Tuning a nanobody against a DUF3572 protein

The starting design was a 123-residue nanobody modelled against a DUF3572 domain-containing protein from Hyphomicrobiales. It lay across the target's first helix and a nearby loop, using all three of its binding loops (CDR1, CDR2 and CDR3) and part of its framework. The structures and binding effects described here were computed, and only experiments could confirm them.

Target sequence: MNSSEETAIAILGWLANEPELLGRFLALTGTDPSSLRHAAADPGFLAGVVDFLMGHEPTLLAFCAATGTRPEDVVRAHAVLSGPDNPGDF

Starting nanobody: EVQLVESGGGVVQPGGSLRLSCAASGFIERIGPAYWYRQAAGIERELIASIVTEELIDYVDSVKGRFTISRDNSENTMYLQMNSLRAEDTGLYYCTAILRLPSGGPIRYKLYWGQGTLVTVSS

In silico complex, binder last:
């Protein structure tokens, strides 16, 4: 598993223990709960998880503070997992 | 060292039941999002069940109504109850989970994979 995937995994693990944030993620992304089945082995899902944090700076900073993750590592993970087709729309 | 260890696989007739277990060995704080995959011969590994929270559980259509994923953090173990088994369910079953690990400082989450347990449904 590469470092970008590890970063995304940490975000998902953190969100699963933050019910308000997880609910906000689902609501803002329009994500069907069934899409959560594409967890750890699905780069597209992982890209969406990182994209959620990248779109909400206070949430990004909270994650980084809680886990000791550098914001630049999250930015890099977003770039790697999204590839050239950036899904940064609404 | 932290590991996920599957057990409960075996040979069963069509229509039968098996309960797979996936125990986290070593010192962990809790099991977070957890998943079961299966792999039949010559086919890519397929995600079949997920439990992200107790309220966010999902299954692929082919197992819905027959399989139940659960987890028990008091035992550091997750489960897959498989009922009404079919020949098509034959394969190697893997658990995976994001575990929250003990830390004196920053919160740590890591993904672990089990080594698999074989289920054979023979007619």
């Amino acid at each position: 598993m590469n470092s970008s995937e590890e970063t995304a995994i940490a975000i998902l693990g953190w969100l699963a223990n933050e019910p308000e944030l997880l609910g906000r993620f689902l609501a803002l992304t329009g994500t069907d709960p069934s899409s959560l089945r594409h967890a750890a082995a699905d780069p597209g899902f992982l890209a969406g998880v990182v994209d959620f944090l990248m779109g909400h700076e206070p949430t990004l900073l909270a994650f980084c503070a809680a886990t000791g993750t550098r914001p630049e590592d999250v930015v890099r993970a977003h770039a790697v997992l999204s590839g050239p087709d950036n899904p940064g729309d609404f | 060292e932290v590991q996920l260890v599957e057990s409960g696989g075996g040979v069963v007739q069509p229509g039968g039941s098996l309960r797979l277990s996936c125990a986290a060995s070593g010192f962990i704080e809790r099991i977070g999002p957890a998943y079961w995959y299966r792999q039949a011969a010559g086919i890519e590994r397929e995600l079949i069940a997920s439990i992200v929270t107790e309220e966010l559980i999902d299954y692929v259509d082919s197992v819905k109504g027959r399989f139940t994923i659960s987890r028990d953090n008091s035992e550091n173990t997750m489960y897959l109850q498989m009922n009404s088994l079919r020949a098509e369910d034959t394969g190697l079953y893997y658990c995976t989970a994001i575990l929250r690990l003990p830390s004196g400082g920053p919160i740590r989450y890591k993904l672990y994979w089990g080594q698999g347990t074989l289920v054979t449904v023979s007619s």

Residues are numbered sequentially along each chain, not by an antibody scheme. In CDR3, Ile98, Tyr109 and Leu111 covered the target helix from Ile9 to Trp14, while Ile107 made a backbone hydrogen bond to target Ala66. In CDR2, Val52 and Leu56 met a group of target leucines, and Asp58 formed a salt bridge with target Arg37. From CDR1, Arg30 hydrogen-bonded to target Asn17, and Pro33 and Tyr35 rested on target Ala16 and Ala39.

1. The first variant combined V52L in CDR2 with P106V and I107V in CDR3. Val52 had touched target Leu36, Pro106 target Thr67 and Gly68, and Ile107 target Ala66. The combination was predicted to be advantageous and became the working design. Leu52 stayed on target Leu36, Val106 settled against target Ala66 and Thr67, and Val107 kept the backbone hydrogen bond. The binder's Pro33 and Ile98 also reached target Gly13, suggesting a closer fit on the helix, though no single mutation could be credited.

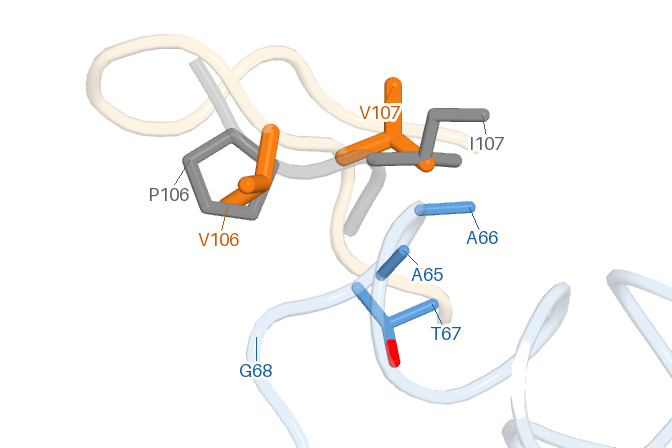
P106V and I107V beside target Ala66, Thr67 and Gly68, with old side chains in gray, new ones in orange and target residues in blue. Here and below, any dashes link polar atoms that lie close in one sampled model; the discussion ignores those that don't recur across predictions.

2. V106Y, V107Q and Y109S changed CDR3 together. The valines had sat by target Ala66, and Tyr109 had covered target Ala10, Gly13, Trp14 and Thr67. This set was predicted to be severely damaging, and the nanobody could no longer be placed reliably. Losing the broad aromatic ring at 109 was a plausible cause, but the other mutations may have contributed.

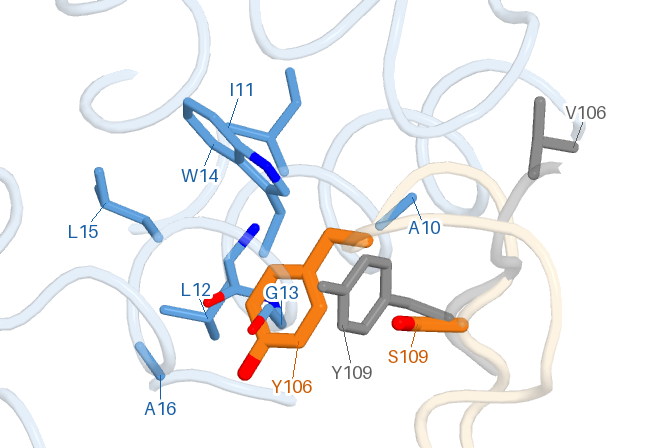
Y109S and V106Y overlaid on the earlier pose, with target Ala10 through Ala16.

3. Next came L56K, V106R and V107I. Leu56 had nestled among target Leu22, Leu26 and Leu36, while the valines met the target around Ala66. The predicted effect was highly damaging, with no dependable binding geometry. A charged lysine would probably suit the leucine patch poorly, although its effect could not be separated from the CDR3 changes.

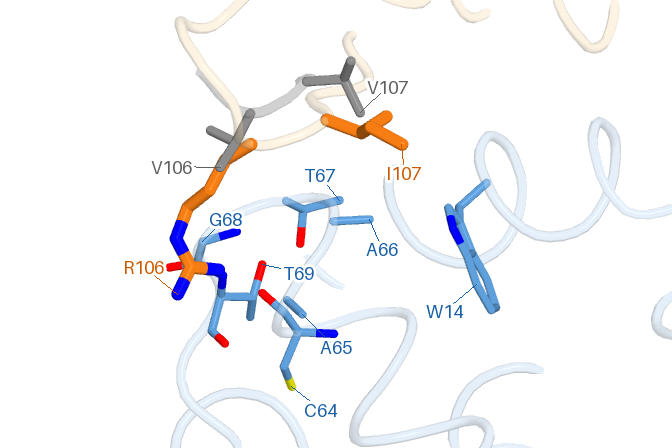
V106R and V107I overlaid on the earlier pose, with target Trp14, Ala66 and Thr67.

4. K110R altered a CDR3 lysine that had no lasting contact with the target. It was predicted to be tolerated, with no real gain, and was not kept. Arginine also stayed clear of the target, so preserving the charge at this uninvolved position probably changed little.

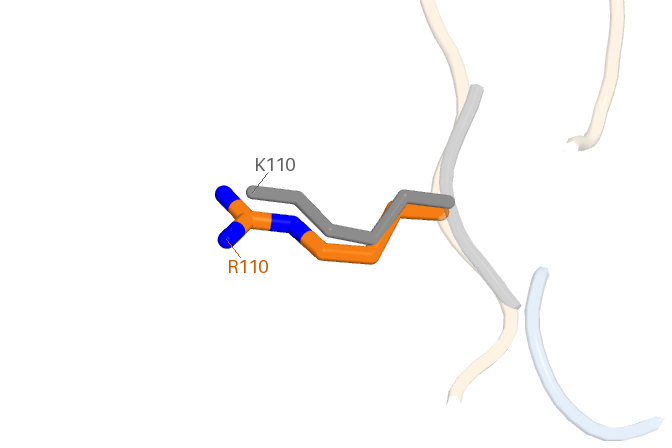
K110R, with no target residue near enough to be drawn.

5. Y109Q alone replaced the ring lying over target Ala10, Gly13, Trp14 and Thr67. It was predicted to be severely damaging, leaving the nanobody's placement uncertain. Glycine and alanine leave a shallow space on a helix that a flat ring can fill. Glutamine can form hydrogen bonds, but it presumably lacked the surface to cover that space.

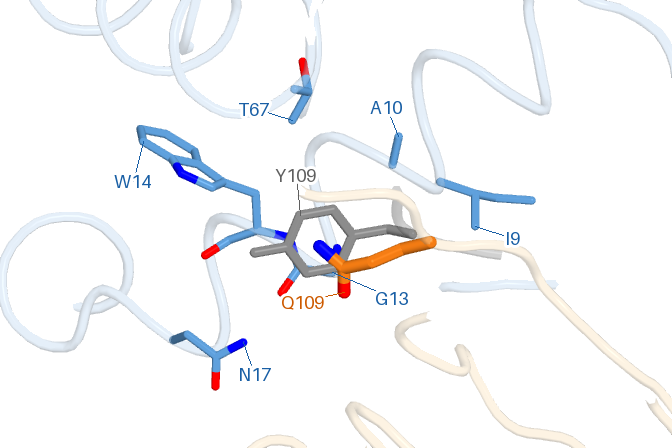
Y109Q with target Ala10, Gly13, Trp14, Asn17 and Thr67.

6. In I98Q, the CDR3 isoleucine touching target Ile9, Leu12 and Gly13 became glutamine. A strongly damaging effect was predicted, and no convincing complex emerged. The likely problem was a polar amide on a hydrophobic patch, where it would shed water without finding good hydrogen-bond partners.

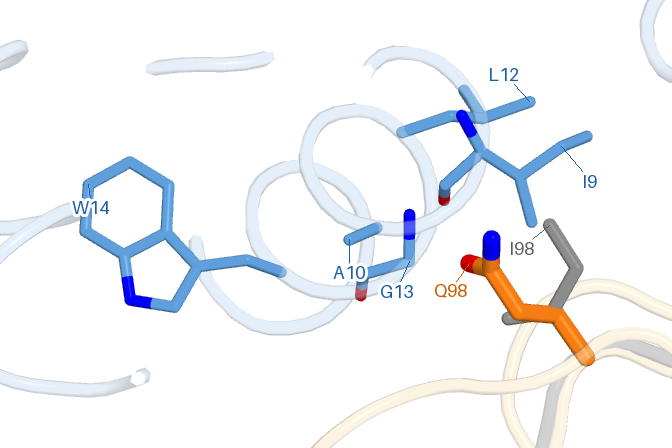
I98Q overlaid on the earlier pose, with target Ile9, Leu12 and Gly13.

7. L56V shortened the CDR2 side chain that met target Leu22, Leu26 and Leu36. Predicted to be advantageous, it entered the working design. Val56 touched only Leu26 of the three, but other binder residues found new partners: Tyr35 hydrogen-bonded to the backbone of target His38, Leu52 met that same histidine, and framework Leu47 reached target Ala39. The binder's Arg30 lost its bond to target Asn17. A smaller hydrophobic residue may have let the nanobody settle better against the target loop.

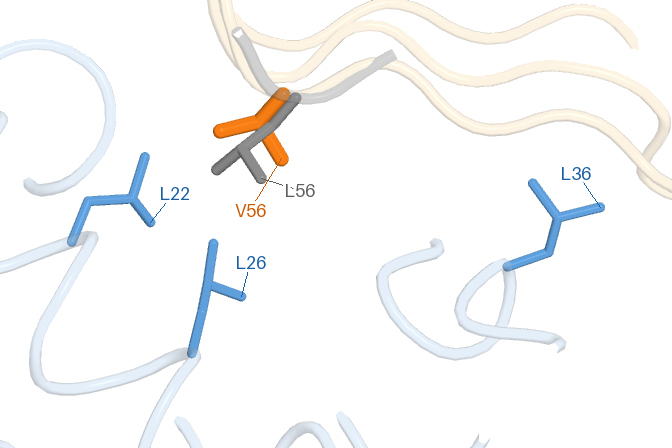
L56V with target Leu22, Leu26 and Leu36.

8. K110R was tried again in the updated working design, where Lys110 still lacked a steady target partner. The prediction was neutral, so lysine stayed. Arginine only grazed target Ile9, apparently too lightly to matter.

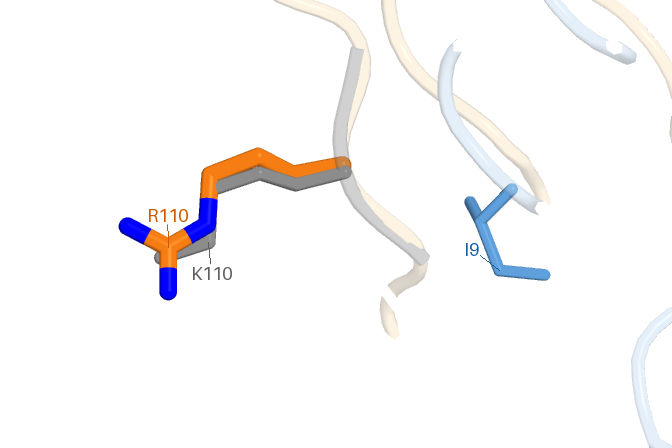
K110R beside target Ile9.

9. L52V restored the original valine at a CDR2 position now resting on target His38. The reversal was predicted to be very damaging. Val52 touched target Leu22 and Leu36 instead, while the binder's Tyr35 lost its bond to target His38, and both Tyr35 and Leu47 left target Ala39. With position 56 already shortened, leucine's reach seemed necessary for a good fit against the loop.

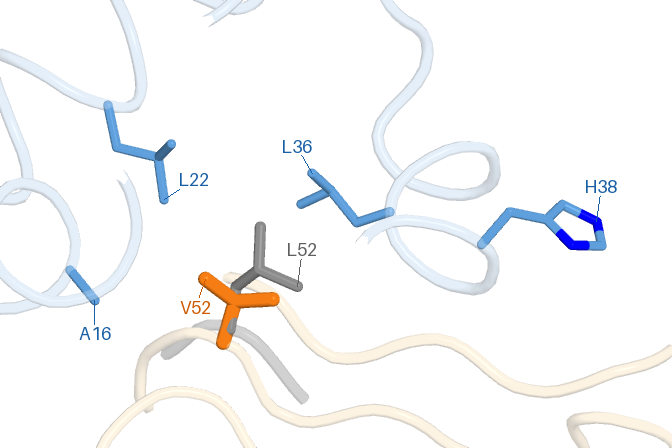
L52V with target Ala16, Leu22, Leu36 and His38.

10. D58T replaced a CDR2 aspartate that by then only brushed target Ser35, Leu36 and His38. It was predicted to be severely damaging. Threonine made glancing contact with target Leu36, and the binder's Tyr35, Leu47 and Leu52 lost contacts at target His38 and Ala39. The negative charge may have helped position this loop, which carries target Arg37, although aspartate's light contacts did not explain so large an effect.

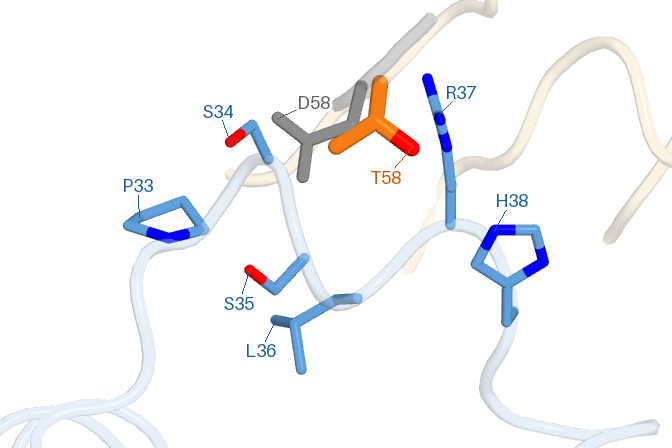
D58T beside the target loop from Pro33 to His38.

11. Y35T, Y59W and Y109R placed a mutation in each CDR. Tyr35 had engaged target His38, Ala39 and Ala40, Tyr59 had no stable partner, and Tyr109 covered the target helix around Gly13. Together they were predicted to be highly damaging, and no trustworthy arrangement was found. Removing two interface rings probably mattered, but the blame could not be divided.

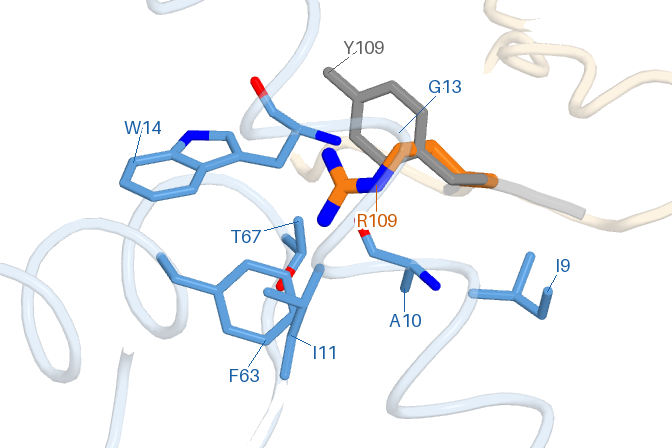
Y109R overlaid on the earlier pose, with target Ala10, Gly13, Trp14 and Thr67.

12. R100Q changed a CDR3 arginine that just reached target Asn17. This mutation was predicted to be advantageous and was carried forward. Gln100 and Tyr109 both hydrogen-bonded to target Asn17, and the binder's Thr53 met target Ala16. The gain could have come from these contacts or from removing a bulky, charged side chain beside the helix.

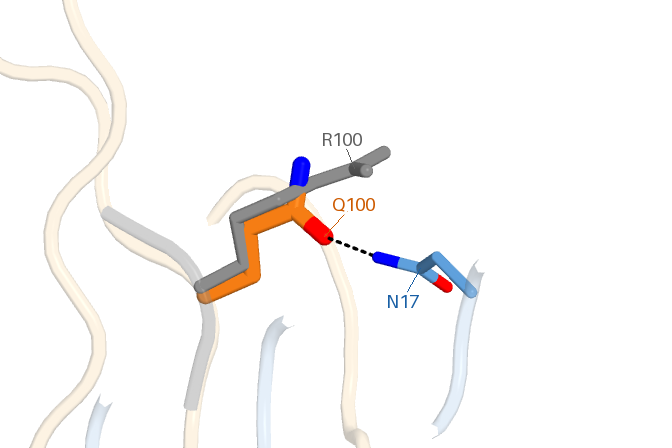
R100Q beside target Asn17.

13. T53A, D58N and I98V arrived together. Thr53 had touched target Ala16, Asp58 target Leu36, and Ile98 target Ile9, Leu12 and Gly13. The trio was predicted to be strongly damaging and gave no reliable docked structure. It trimmed two side chains facing the helix and removed a negative charge, any of which might have been responsible.

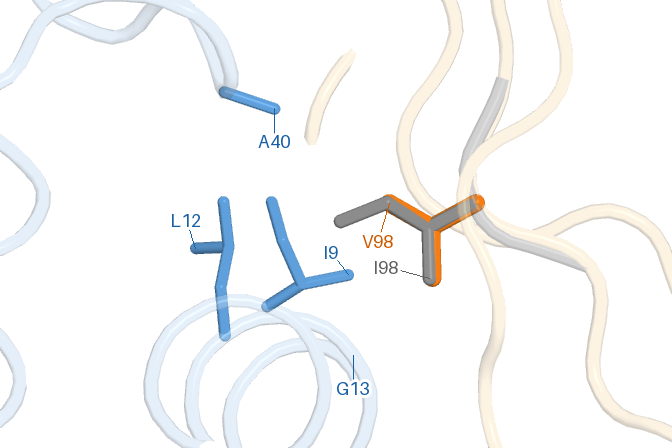
I98V overlaid on the earlier pose, with target Ile9, Leu12, Gly13 and Ala40.

14. L111K put lysine in place of the CDR3 leucine touching target Met1, Ile9 and Ala40. The computed effect was severely damaging. Lysine reached the same partners, but the binder's Leu47, Thr53 and Ile98 lost contact with target Leu36, Ala16 and Gly13, respectively. Its carbon chain could mimic leucine's packing, yet its charge was probably costly in such nonpolar surroundings.

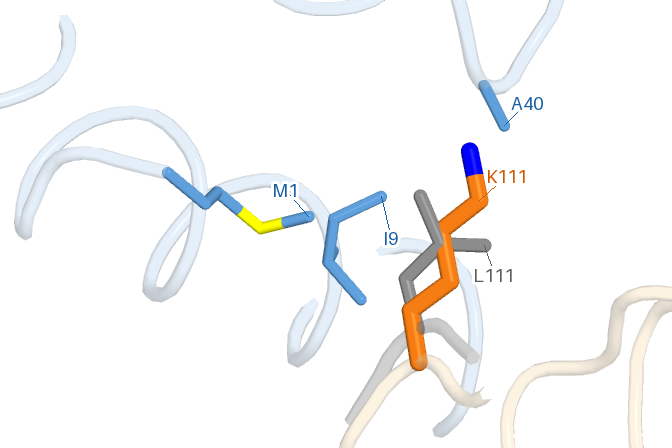
L111K with target Met1, Ile9 and Ala40.

15. D58E lengthened the acidic residue lying against target Leu36. It was predicted to be tolerated without benefit, and the working design retained aspartate. Glutamate leaned on target His38 instead. Set beside the threonine result, this suggested that charge mattered more here than the exact contact.

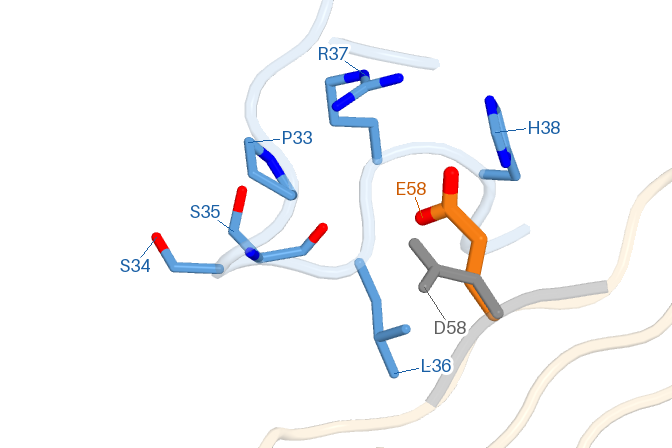
D58E with target Leu36, Arg37 and His38.

16. V107R changed the CDR3 residue whose backbone bonded to target Ala66. Predicted binding was essentially unchanged, and valine stayed. The hydrogen bond survived, and the binder's Tyr35 gained packing on target His38 while a few contacts elsewhere lapsed. A position that binds through its main chain can probably accept quite different side chains.

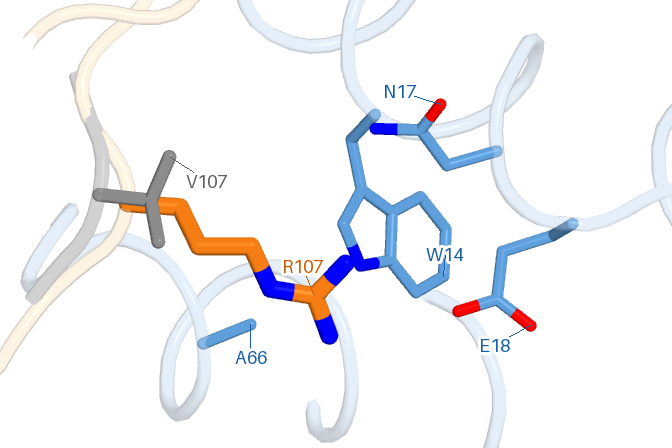
V107R with target Trp14, Asn17, Glu18 and Ala66.

17. Q100S shortened the glutamine that hydrogen-bonded to target Asn17. Serine was predicted to be tolerated, though no better, and was not adopted. It made no lasting target contact, and the binder's Thr53 left target Ala16. The earlier gain at position 100 therefore probably owed more to removing arginine than to glutamine's hydrogen bond.

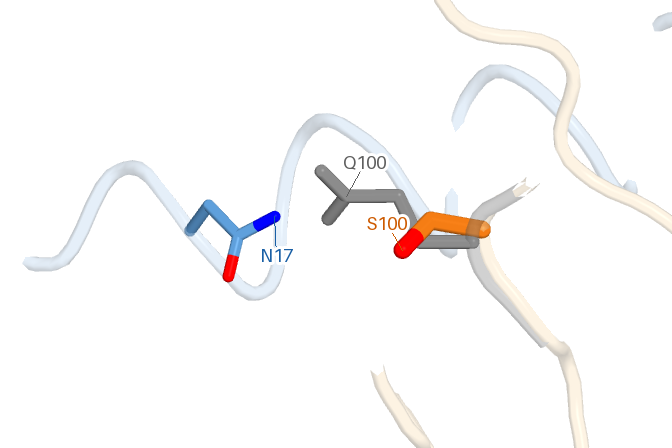
Q100S beside target Asn17.

18. D58L exchanged the aspartate next to target Leu36 for leucine. This was predicted to be very damaging, with no well-defined complex. Although leucine might seem a natural neighbor for another leucine, the result again pointed to a need for negative charge at position 58.

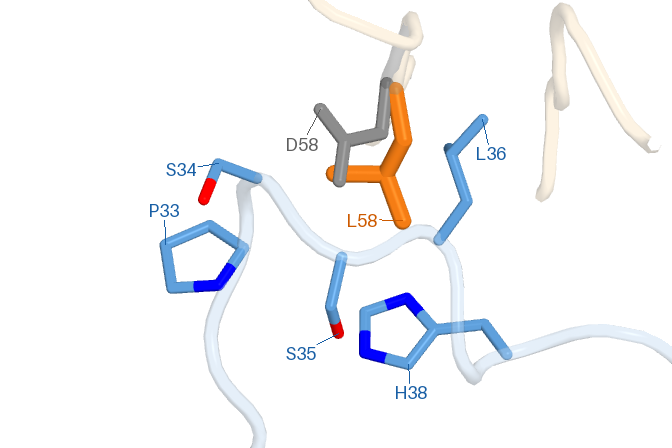
D58L overlaid on the earlier pose, with target Pro33, Ser34, Ser35, Leu36 and His38.

The best design was the working design from variant 12, carrying V52L, L56V, R100Q, P106V and I107V. Together these mutations were predicted to be highly advantageous relative to the start, and the interface was modelled with confidence.

Final nanobody: EVQLVESGGGVVQPGGSLRLSCAASGFIERIGPAYWYRQAAGIERELIASILTEEVIDYVDSVKGRFTISRDNSENTMYLQMNSLRAEDTGLYYCTAILQLPSGGVVRYKLYWGQGTLVTVSS

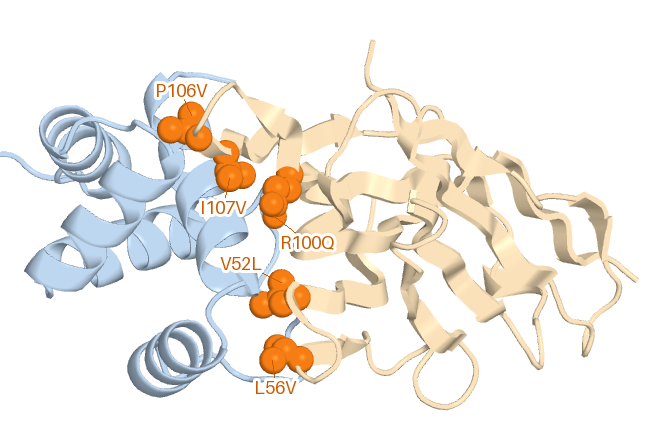
The whole final complex, with the target in pale blue, the binder in pale orange and side chains that differ from the start as orange spheres.

For this target, the predictions favored a binder that covered the first helix with hydrophobic CDR3 side chains: tyrosine at 109 over target Gly13 and Trp14, isoleucine at 98 against target Ile9 and Leu12, and leucine at 111 by target Met1, Ile9 and Ala40. In CDR2 they favored leucine at 52 paired with the smaller valine at 56, plus aspartate or glutamate at 58. The binder's Tyr35 and Leu47 completed the packing on the target loop, and Val106 lay against target Ala66 and Thr67.

There was more predicted freedom at binder position 107, which bonded through its backbone, and at 110, where lysine and arginine were interchangeable. Position 100 favored a neutral polar residue, glutamine or serine, over arginine. The changes to avoid were polar or charged replacements at 98, 109 and 111, shortening 52 once 56 was valine, and removing the negative charge at 58.